# Tuning a minibinder against nitrogen regulatory protein P-II

The target is nitrogen regulatory protein P-II from Nitrospirota: MKMLLIVFREVMAPHVHALLKEHGVTAFTELHNVAGTGMTGPTVQFSLSADANRMIFAAVSEQVASRLVDGLTAFREKHVTRQSDNLVPLHAFILPCEQVV

The starting design is a 79-residue minibinder: SKIERLEAEIPLNASEEEQEAKVAKMEAELKAKVKDDPAAQKEAEELAKETLGLLKFFKKHFHFGEGDTLRVIAFYKKN

Here is the predicted structure of the unmutated complex.
């Protein structure tokens, strides 16, 4: 079991959601840009890329994580990305996840 | 233009110094891949900052064992 984190700009959200649905991922947590939402402690200090304003956390199998990463790559190749903003930020991270219950 | 991937693997239970060194190596490698694109250079720097922030957050709030890693997947364009 792995935790997949996807950091992306809000305009990308319909595409990221469609990809998750395509691979049967219906259980995930989505965080919106939290500036000004009340999380002010020093324990939440990580910088999102410019124009990135959403993060999704999903617990998935290694196989599903691999397919989702491949799908993100293919999506970027298929669709016109805006180059005027220097690039639309889309970053993916995978870390261990153990489900206890 | 074709989208390529660079993957880095950073031990979650390593020292802050080791993690910083691995992130710096990842950043340098990505910058070399996009050396003629100032915007992509800047994105590599932002990814490094983002990765360090996540590592600090995870070290502060979670416990990881030997062999646990953070895998970072960066996407970049080659012209």
């Amino acid at each position: 079991m792995k935790m997949l984190l996807i950091v992306f700009r809000e305009v990308m959200a319909p595409h990221v959601h469609a990809l998750l649905k395509e691979h049967g991922v219906t259980a995930f947590t989505e965080l919106h840009n939290v500036a000004g939402t009340g999380m002010t402690g020093p324990t939440v200090q990580f910088s999102l890329s410019a124009d990135a304003n959403r993060m999704i956390f999903a617990a998935v199998s290694e196989q599903v994580a691999s397919r989702l990463v491949d799908g993100l790559t293919a999506f970027r190749e298929k669709h016109v990305t805006r180059q005027s903003d220097n690039l639309v930020p889309l970053h993916a991270f995978i870390l261990p996840c153990e489900q206890v219950v | 233009s074709k989208i390529e991937r660079l993957e880095a693997e950073i031990p979650l239970n390593a020292s802050e110094e080791e993690q910083e060194a691995k992130v710096a190596k990842m950043e340098a490698e990505l910058k070399a891949k996009v050396k003629d694109d100032p915007a992509a250079q800047k994105e590599a720097e932002e990814l490094a900052k983002e990765t360090l922030g996540l590592l600090k957050f995870f070290k502060k709030h979670f416990h990881f064992g030997e062999g646990d890693t953070l895998r970072v997947i960066a996407f970049y364009k080659k012209n």

The site spans a target strand, around H91 to P96, and a nearby helix carrying V69, D70 and T73. The binder's second strand pairs with that target strand through backbone hydrogen bonds, its first strand lies against the target helix, and its second helix covers the target's H91, F93 and L95.

Every structure and outcome here is computed, and no statement about binding has been tested in the lab. Each step mutates the template, meaning the best design so far, and is compared with it.

## The second strand and second helix

What happens with K2W, near the binder's N-terminus, and V72A, in its second strand? The predicted effect is strongly negative, and the template stays. In the template, K2 only grazes the target's E77, while V72 rests on the target's F93. The mutant has no reliable modelled pose, so its contacts cannot be read. Alanine may leave a gap beside the aromatic ring, but the bulky tryptophan could also be responsible.

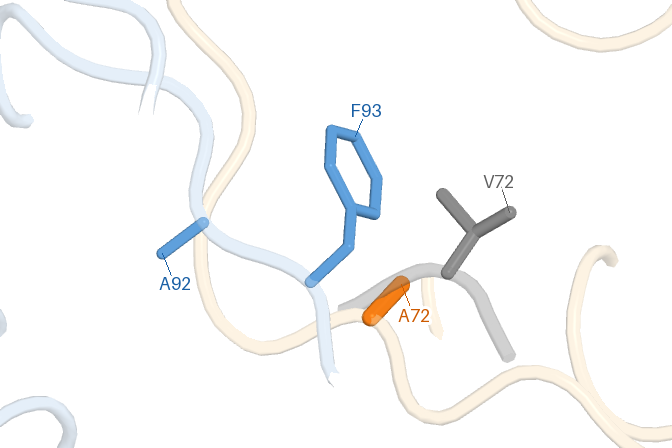
V72A beside the target's A92 and F93, with the old side chain in gray, the new one in orange and target residues in blue. Only one of the repeated predictions is pictured each time, with dashes for its possible hydrogen bonds; the description keeps to bonds found in a majority of the models.

How does L47M fare in the binder's second helix? It ranks about level with the template and is not kept. Leucine lies against the target's H91 and F93, whereas methionine keeps only H91. Elsewhere, the binder's I3, L30 and V34 pick up the target's V88, L87 and N86. One medium-sized hydrophobic side chain seems able to stand in for another here, with no net gain.

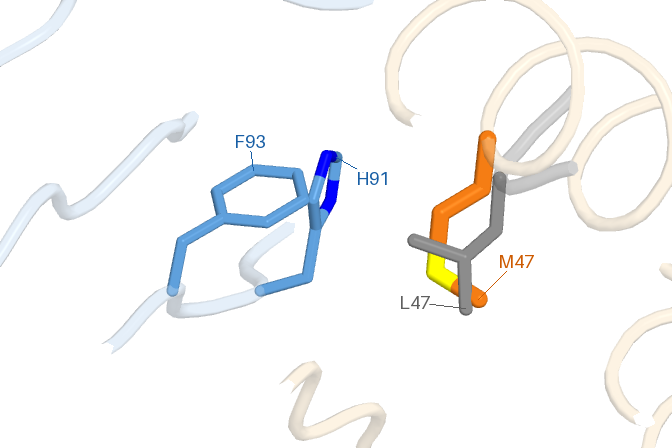
L47M with the target's H91 and F93.

What about K60N, toward the end of that helix? The prediction is essentially unchanged, and so is the template. The lysine only brushes the target's T43, and asparagine finds no lasting partner. Exchanging polar residues at the rim of an interface often matters little, and this looks like such a case.

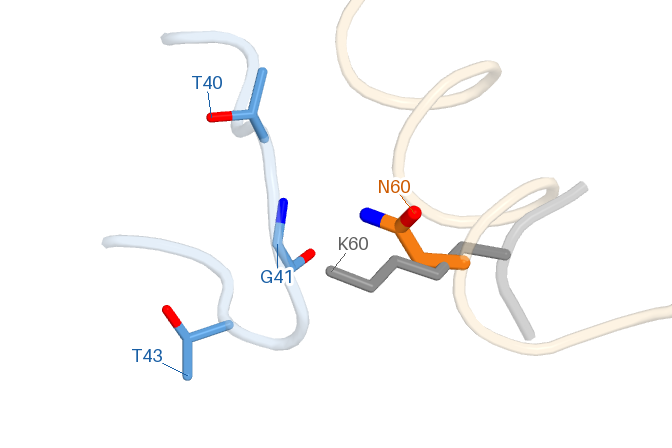
K60N near the target's T40, G41 and T43.

What do F58M and K60W do together in the same helix? They are expected to hurt, so neither is kept. Methionine still meets the target's L95, as phenylalanine does, and tryptophan makes no consistent contact despite its size. The binder's I3 also loses the target's E77. A flexible methionine may cover L95 less well than a ring, or the tryptophan may be poorly accommodated, but the contacts do not settle it.

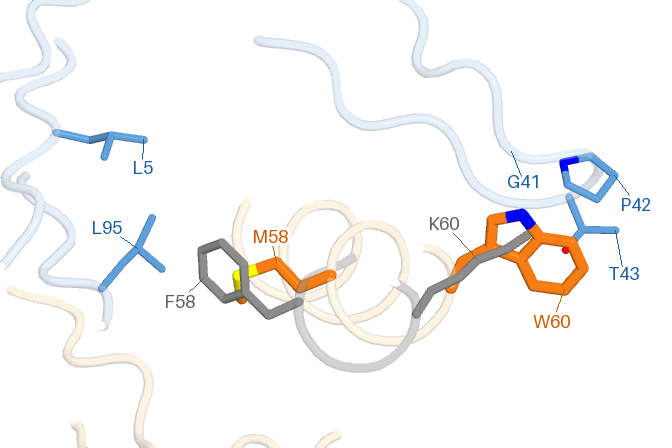
F58M and K60W with the target's L5, G41, P42, T43 and L95.

Where does the binder land with K2T and the helix mutation F57Y? It ranks about the same, and the template stands. Threonine gives up lysine's faint contact with the target's E77. F57 has no regular partner in this template, and tyrosine only just reaches the target's M39 and T40. The binder's new contacts with target residues 86 to 88, seen with L47M, appear here and in the previous, lower-ranked step too, so they are a poor guide to the outcome.

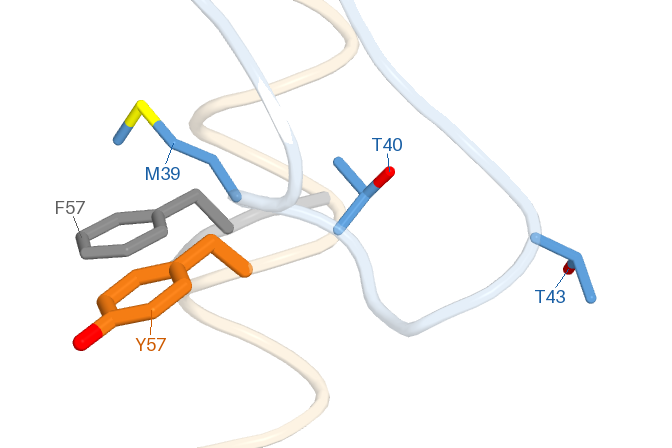
F57Y near the target's M39, T40 and T43.

## The strands and the loop at P96

What comes of R5E and R71G, one in each binder strand? The design ranks lower and is set aside, with no dependable pose to inspect. In the template, R5 forms a salt bridge with the target's D70, hydrogen-bonds to T73 and lies against V69 and T73. The binder's R71 forms a salt bridge with the target's E62 and pairs with I94 through the backbone. Glutamate at position 5 would face a like charge, and glycine tends to loosen a strand, so either could explain the loss.

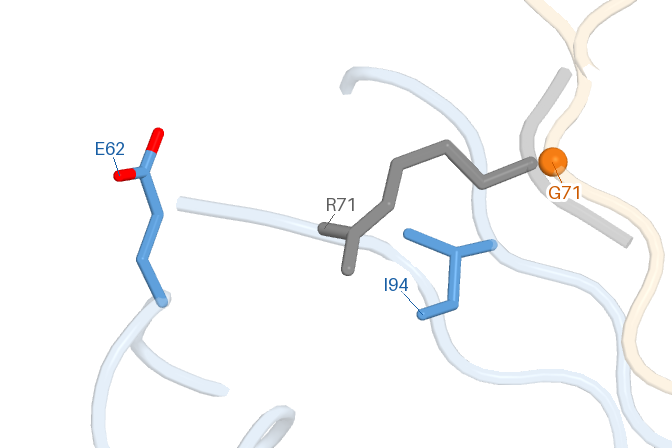
R71G with the target's E62 and I94.

How does D68W play out, in the loop leading into the binder's second strand? It is expected to hurt badly and is dropped. The aspartate sits against the target's P96, while the tryptophan version yields no trustworthy pose. This mutation comes alone, so the loss belongs to it. Although aromatic rings often stack well on proline, this loop may lack room for one, or may need a polar residue to hold its shape.

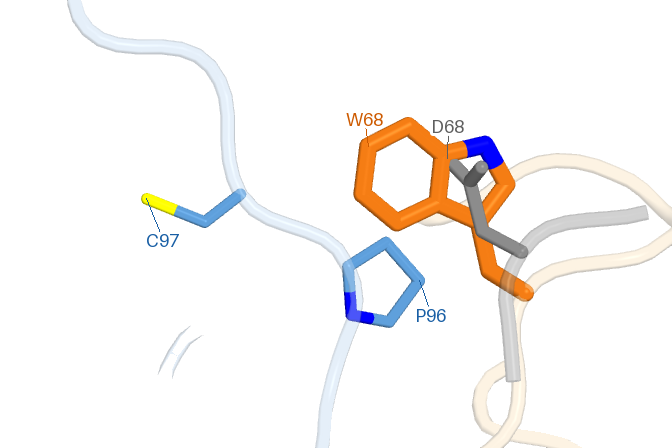
D68W beside the target's P96 and C97.

What is the effect of F57L in the binder's helix with I73T in its second strand? The predicted effect is negative, and the template holds. F57 has no stable target contact to lose, but I73 nestles among the target's V69, A92 and I94 and pairs with the backbone of A92. Threonine would put a hydroxyl into that greasy patch, making it the likelier cause. With paired mutations and no reliable pose, that remains an inference.

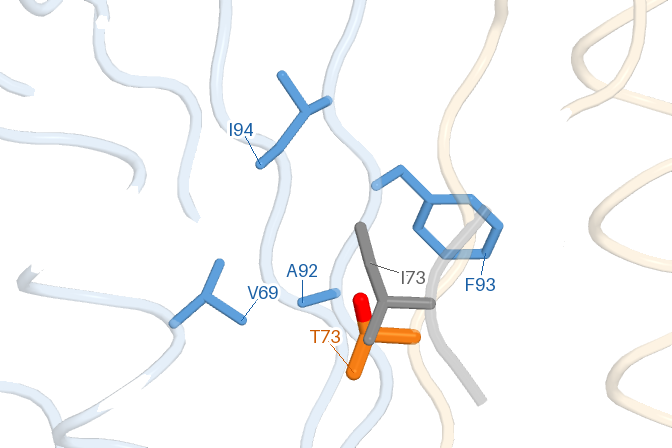
I73T with the target's V69, A92, F93 and I94.

## Around the target's H91

What follows from E50K and F58L, both in the binder's second helix? The pair ranks lower and is not adopted. E50 hydrogen-bonds to the target's H91 and the backbone of S49. Lysine stays against the target's V7 and L48 and touches S49, but loses both bonds and the contact with F93, plausibly because it cannot accept hydrogen bonds as a carboxylate does. Leucine at 58, meanwhile, hardly reaches the target's L95. Either loss could matter.

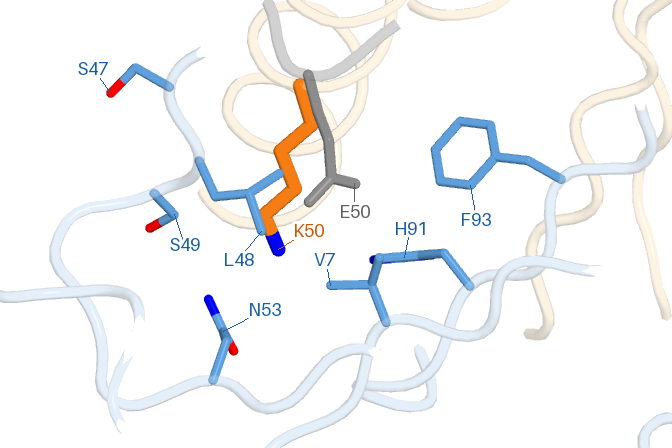
E50K among the target's V7, L48, S49, H91 and F93.

How does F75W fare, farther along the binder's second strand? It is expected to help, and it becomes the new template. Phenylalanine rests only on the target's T73. Tryptophan spreads across V69, L72 and T73 on the target helix and V88, L90, H91 and A92 opposite, adding a hydrogen bond to T73 and a backbone pairing with V88. The larger ring appears to fill a groove that phenylalanine leaves partly empty. The binder's E50 loses its bond to the target's S49, which suggests that bond is dispensable.

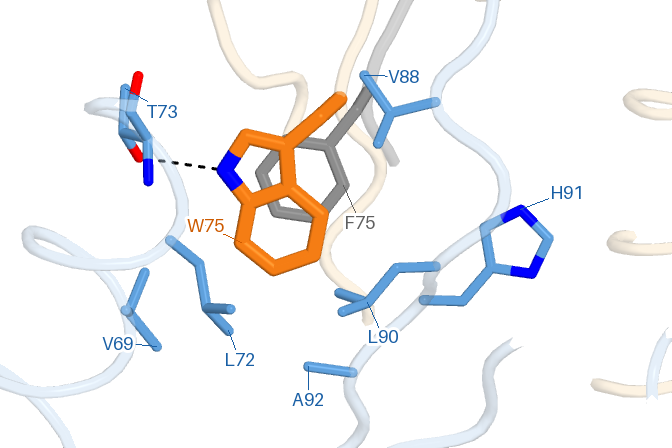
F75W with the target's V69, L72, T73, V88, L90, H91 and A92.

What do K49Q in the binder's helix and D68E in its loop bring? The predicted effect is strongly positive, and both join W75 in the template. K49 has no lasting contact, and glutamine only skims the target's S47. Glutamate at 68 keeps the contact with the target's P96, but is no longer close to the like charge of E98, as the aspartate is. Elsewhere, the binder's E43 settles on the target's P89 and hydrogen-bonds to H91. Less repulsion and a better-seated helix may both contribute, though neither mutation can be credited alone.

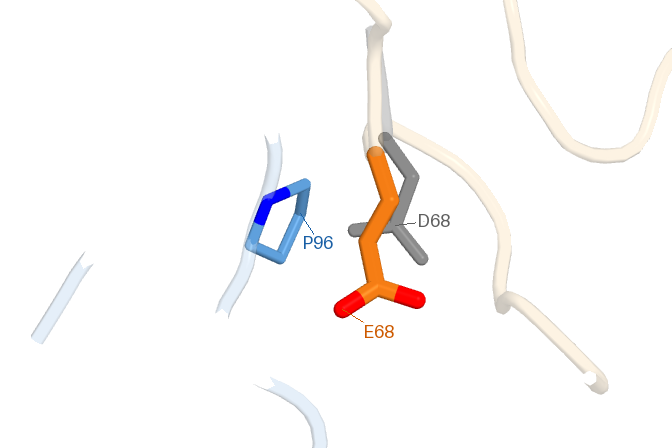
D68E beside the target's P96.

## Charged and polar positions around the core

What happens with S1D at the binder's N-terminus and E43K in its second helix? Together they are expected to hurt, leaving the template as it is. Serine has no regular partner, and aspartate just grazes the target's E77. Lysine at 43 abandons the target's P89 and H91 for D51 and D85, gaining a salt bridge with D85 but approaching the positive R9. The binder's L47, L54 and L70 also lose the target's F93, L5 and L95, respectively. The new salt bridge seems a poor trade for that hydrophobic packing.

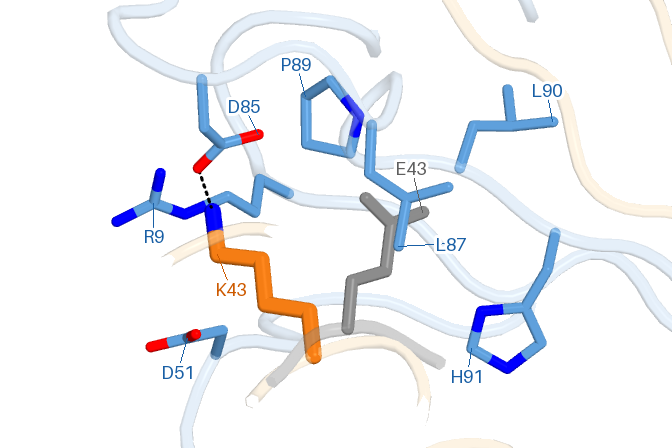
E43K with the target's R9, D51, D85, P89 and H91.

And H63R, in the loop after the binder's second helix? The predicted effect is neutral, so it is not carried forward. Neither histidine nor arginine holds a contact with the target, which is probably why the swap matters so little.

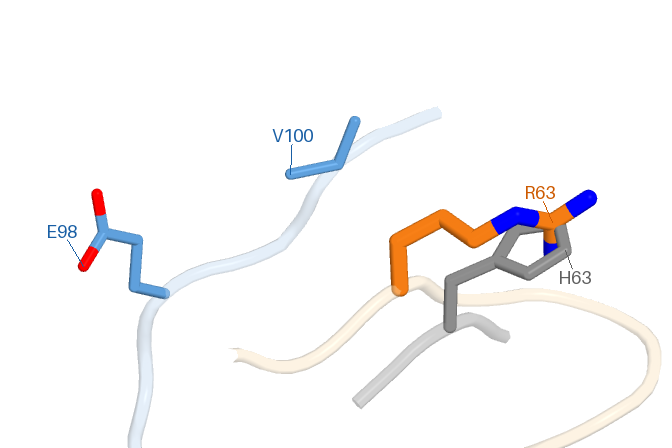
H63R with the target's E98 and V100.

How do E43D in the binder's helix and R71E in its second strand turn out? The design ranks higher and takes over as the template. Aspartate preserves the contact with the target's P89 and the hydrogen bond to H91. Glutamate at 71 loses the salt bridge with the target's E62, yet keeps its packing and backbone pairing with I94, so the salt bridge is apparently not essential. Elsewhere, the binder's R5, A39 and E50 gain contacts with the target's T73, N86 and V7. The mutated residues' own contacts do not explain the improvement.

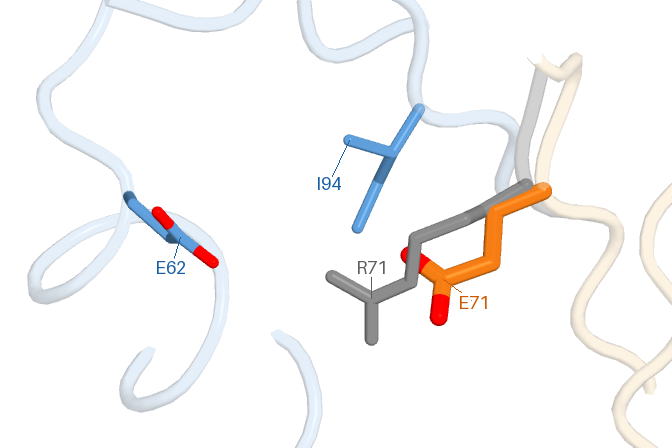
R71E with the target's E62 and I94.

What does F57Y do in this template, paired with A74V in the binder's second strand? The design ranks far lower, and both mutations are discarded. F57 now lies on the target's M39, whereas tyrosine only brushes P42. Valine presses on the target's H91, which alanine scarcely touches. The whole pose moves, and the binder's I3 loses the target's R76, V80 and L87. Since F57Y was part of a neutral pair earlier, crowding by valine is a reasonable suspect, but F57 now has a contact to lose as well.

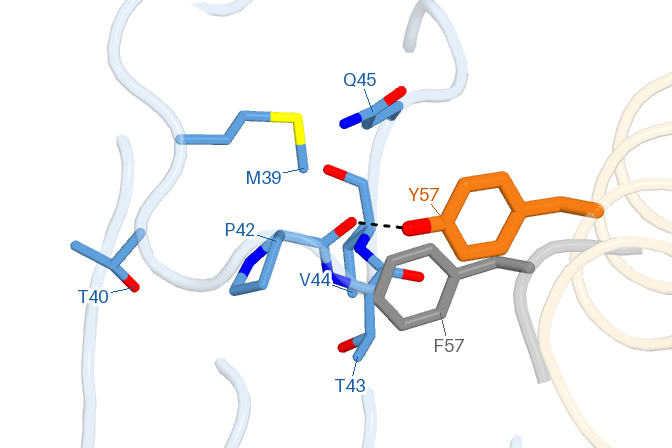
F57Y near the target's M39, T40, P42 and T43.

What about R5K in the binder's first strand with D43Q in its helix? The predicted effect is large and negative, and the template is retained. Lysine keeps the salt bridge with the target's D70, but loses arginine's packing on V69 and T73 and its hydrogen bond to T73. Glutamine leaves the target's P89 and H91, only skimming R9 and L87, and the binder's E46 loses its salt bridge with R9. Arginine's broad, flat head may offer more than charge, though the loss at 43 could matter just as much.

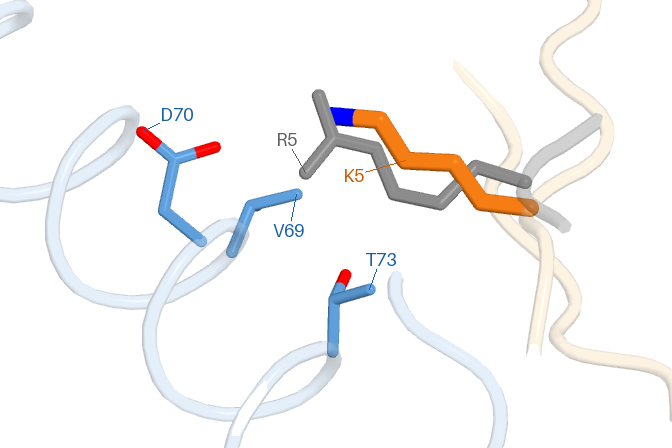
R5K with the target's V69, D70 and T73.

## What the target asks of a binder

The best design carries E43D, K49Q, D68E, R71E and F75W, and ranks far higher than the start, with a confidently predicted interface: SKIERLEAEIPLNASEEEQEAKVAKMEAELKAKVKDDPAAQKDAEELAQETLGLLKFFKKHFHFGEGETLEVIAWYKKN

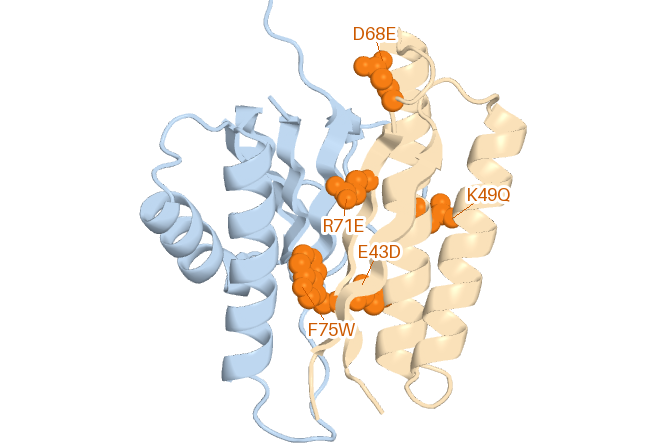
The whole final complex, with the target in pale blue, the binder in pale orange and the side chains that differ from the start as orange spheres.

The predictions favor a binder strand that pairs with the target's A92 and I94 through positions 73 and 71, with hydrophobic side chains around it. The binder's I73 sits among the target's V69, A92 and I94, while L47, L54, F58, L70 and V72 cover the target's F93 and L95. The clearest single gain is tryptophan at 75, between the target's helix and strand.

Around that core, the predictions favor arginine at binder position 5, facing the target's D70 and T73, and acidic residues at 43 and 50, hydrogen-bonding to the target's H91. They also favor glutamate at 68, beside the target's P96, together with glutamine at 49. Binder positions 60 and 63 contribute little direct contact.

The clearest thing to avoid is tryptophan at 68. Evidence from paired mutations also argues, less firmly, against shrinking V72 or F58, making I73 polar, enlarging A74, replacing R5, or removing the negative charge at 43 or 50.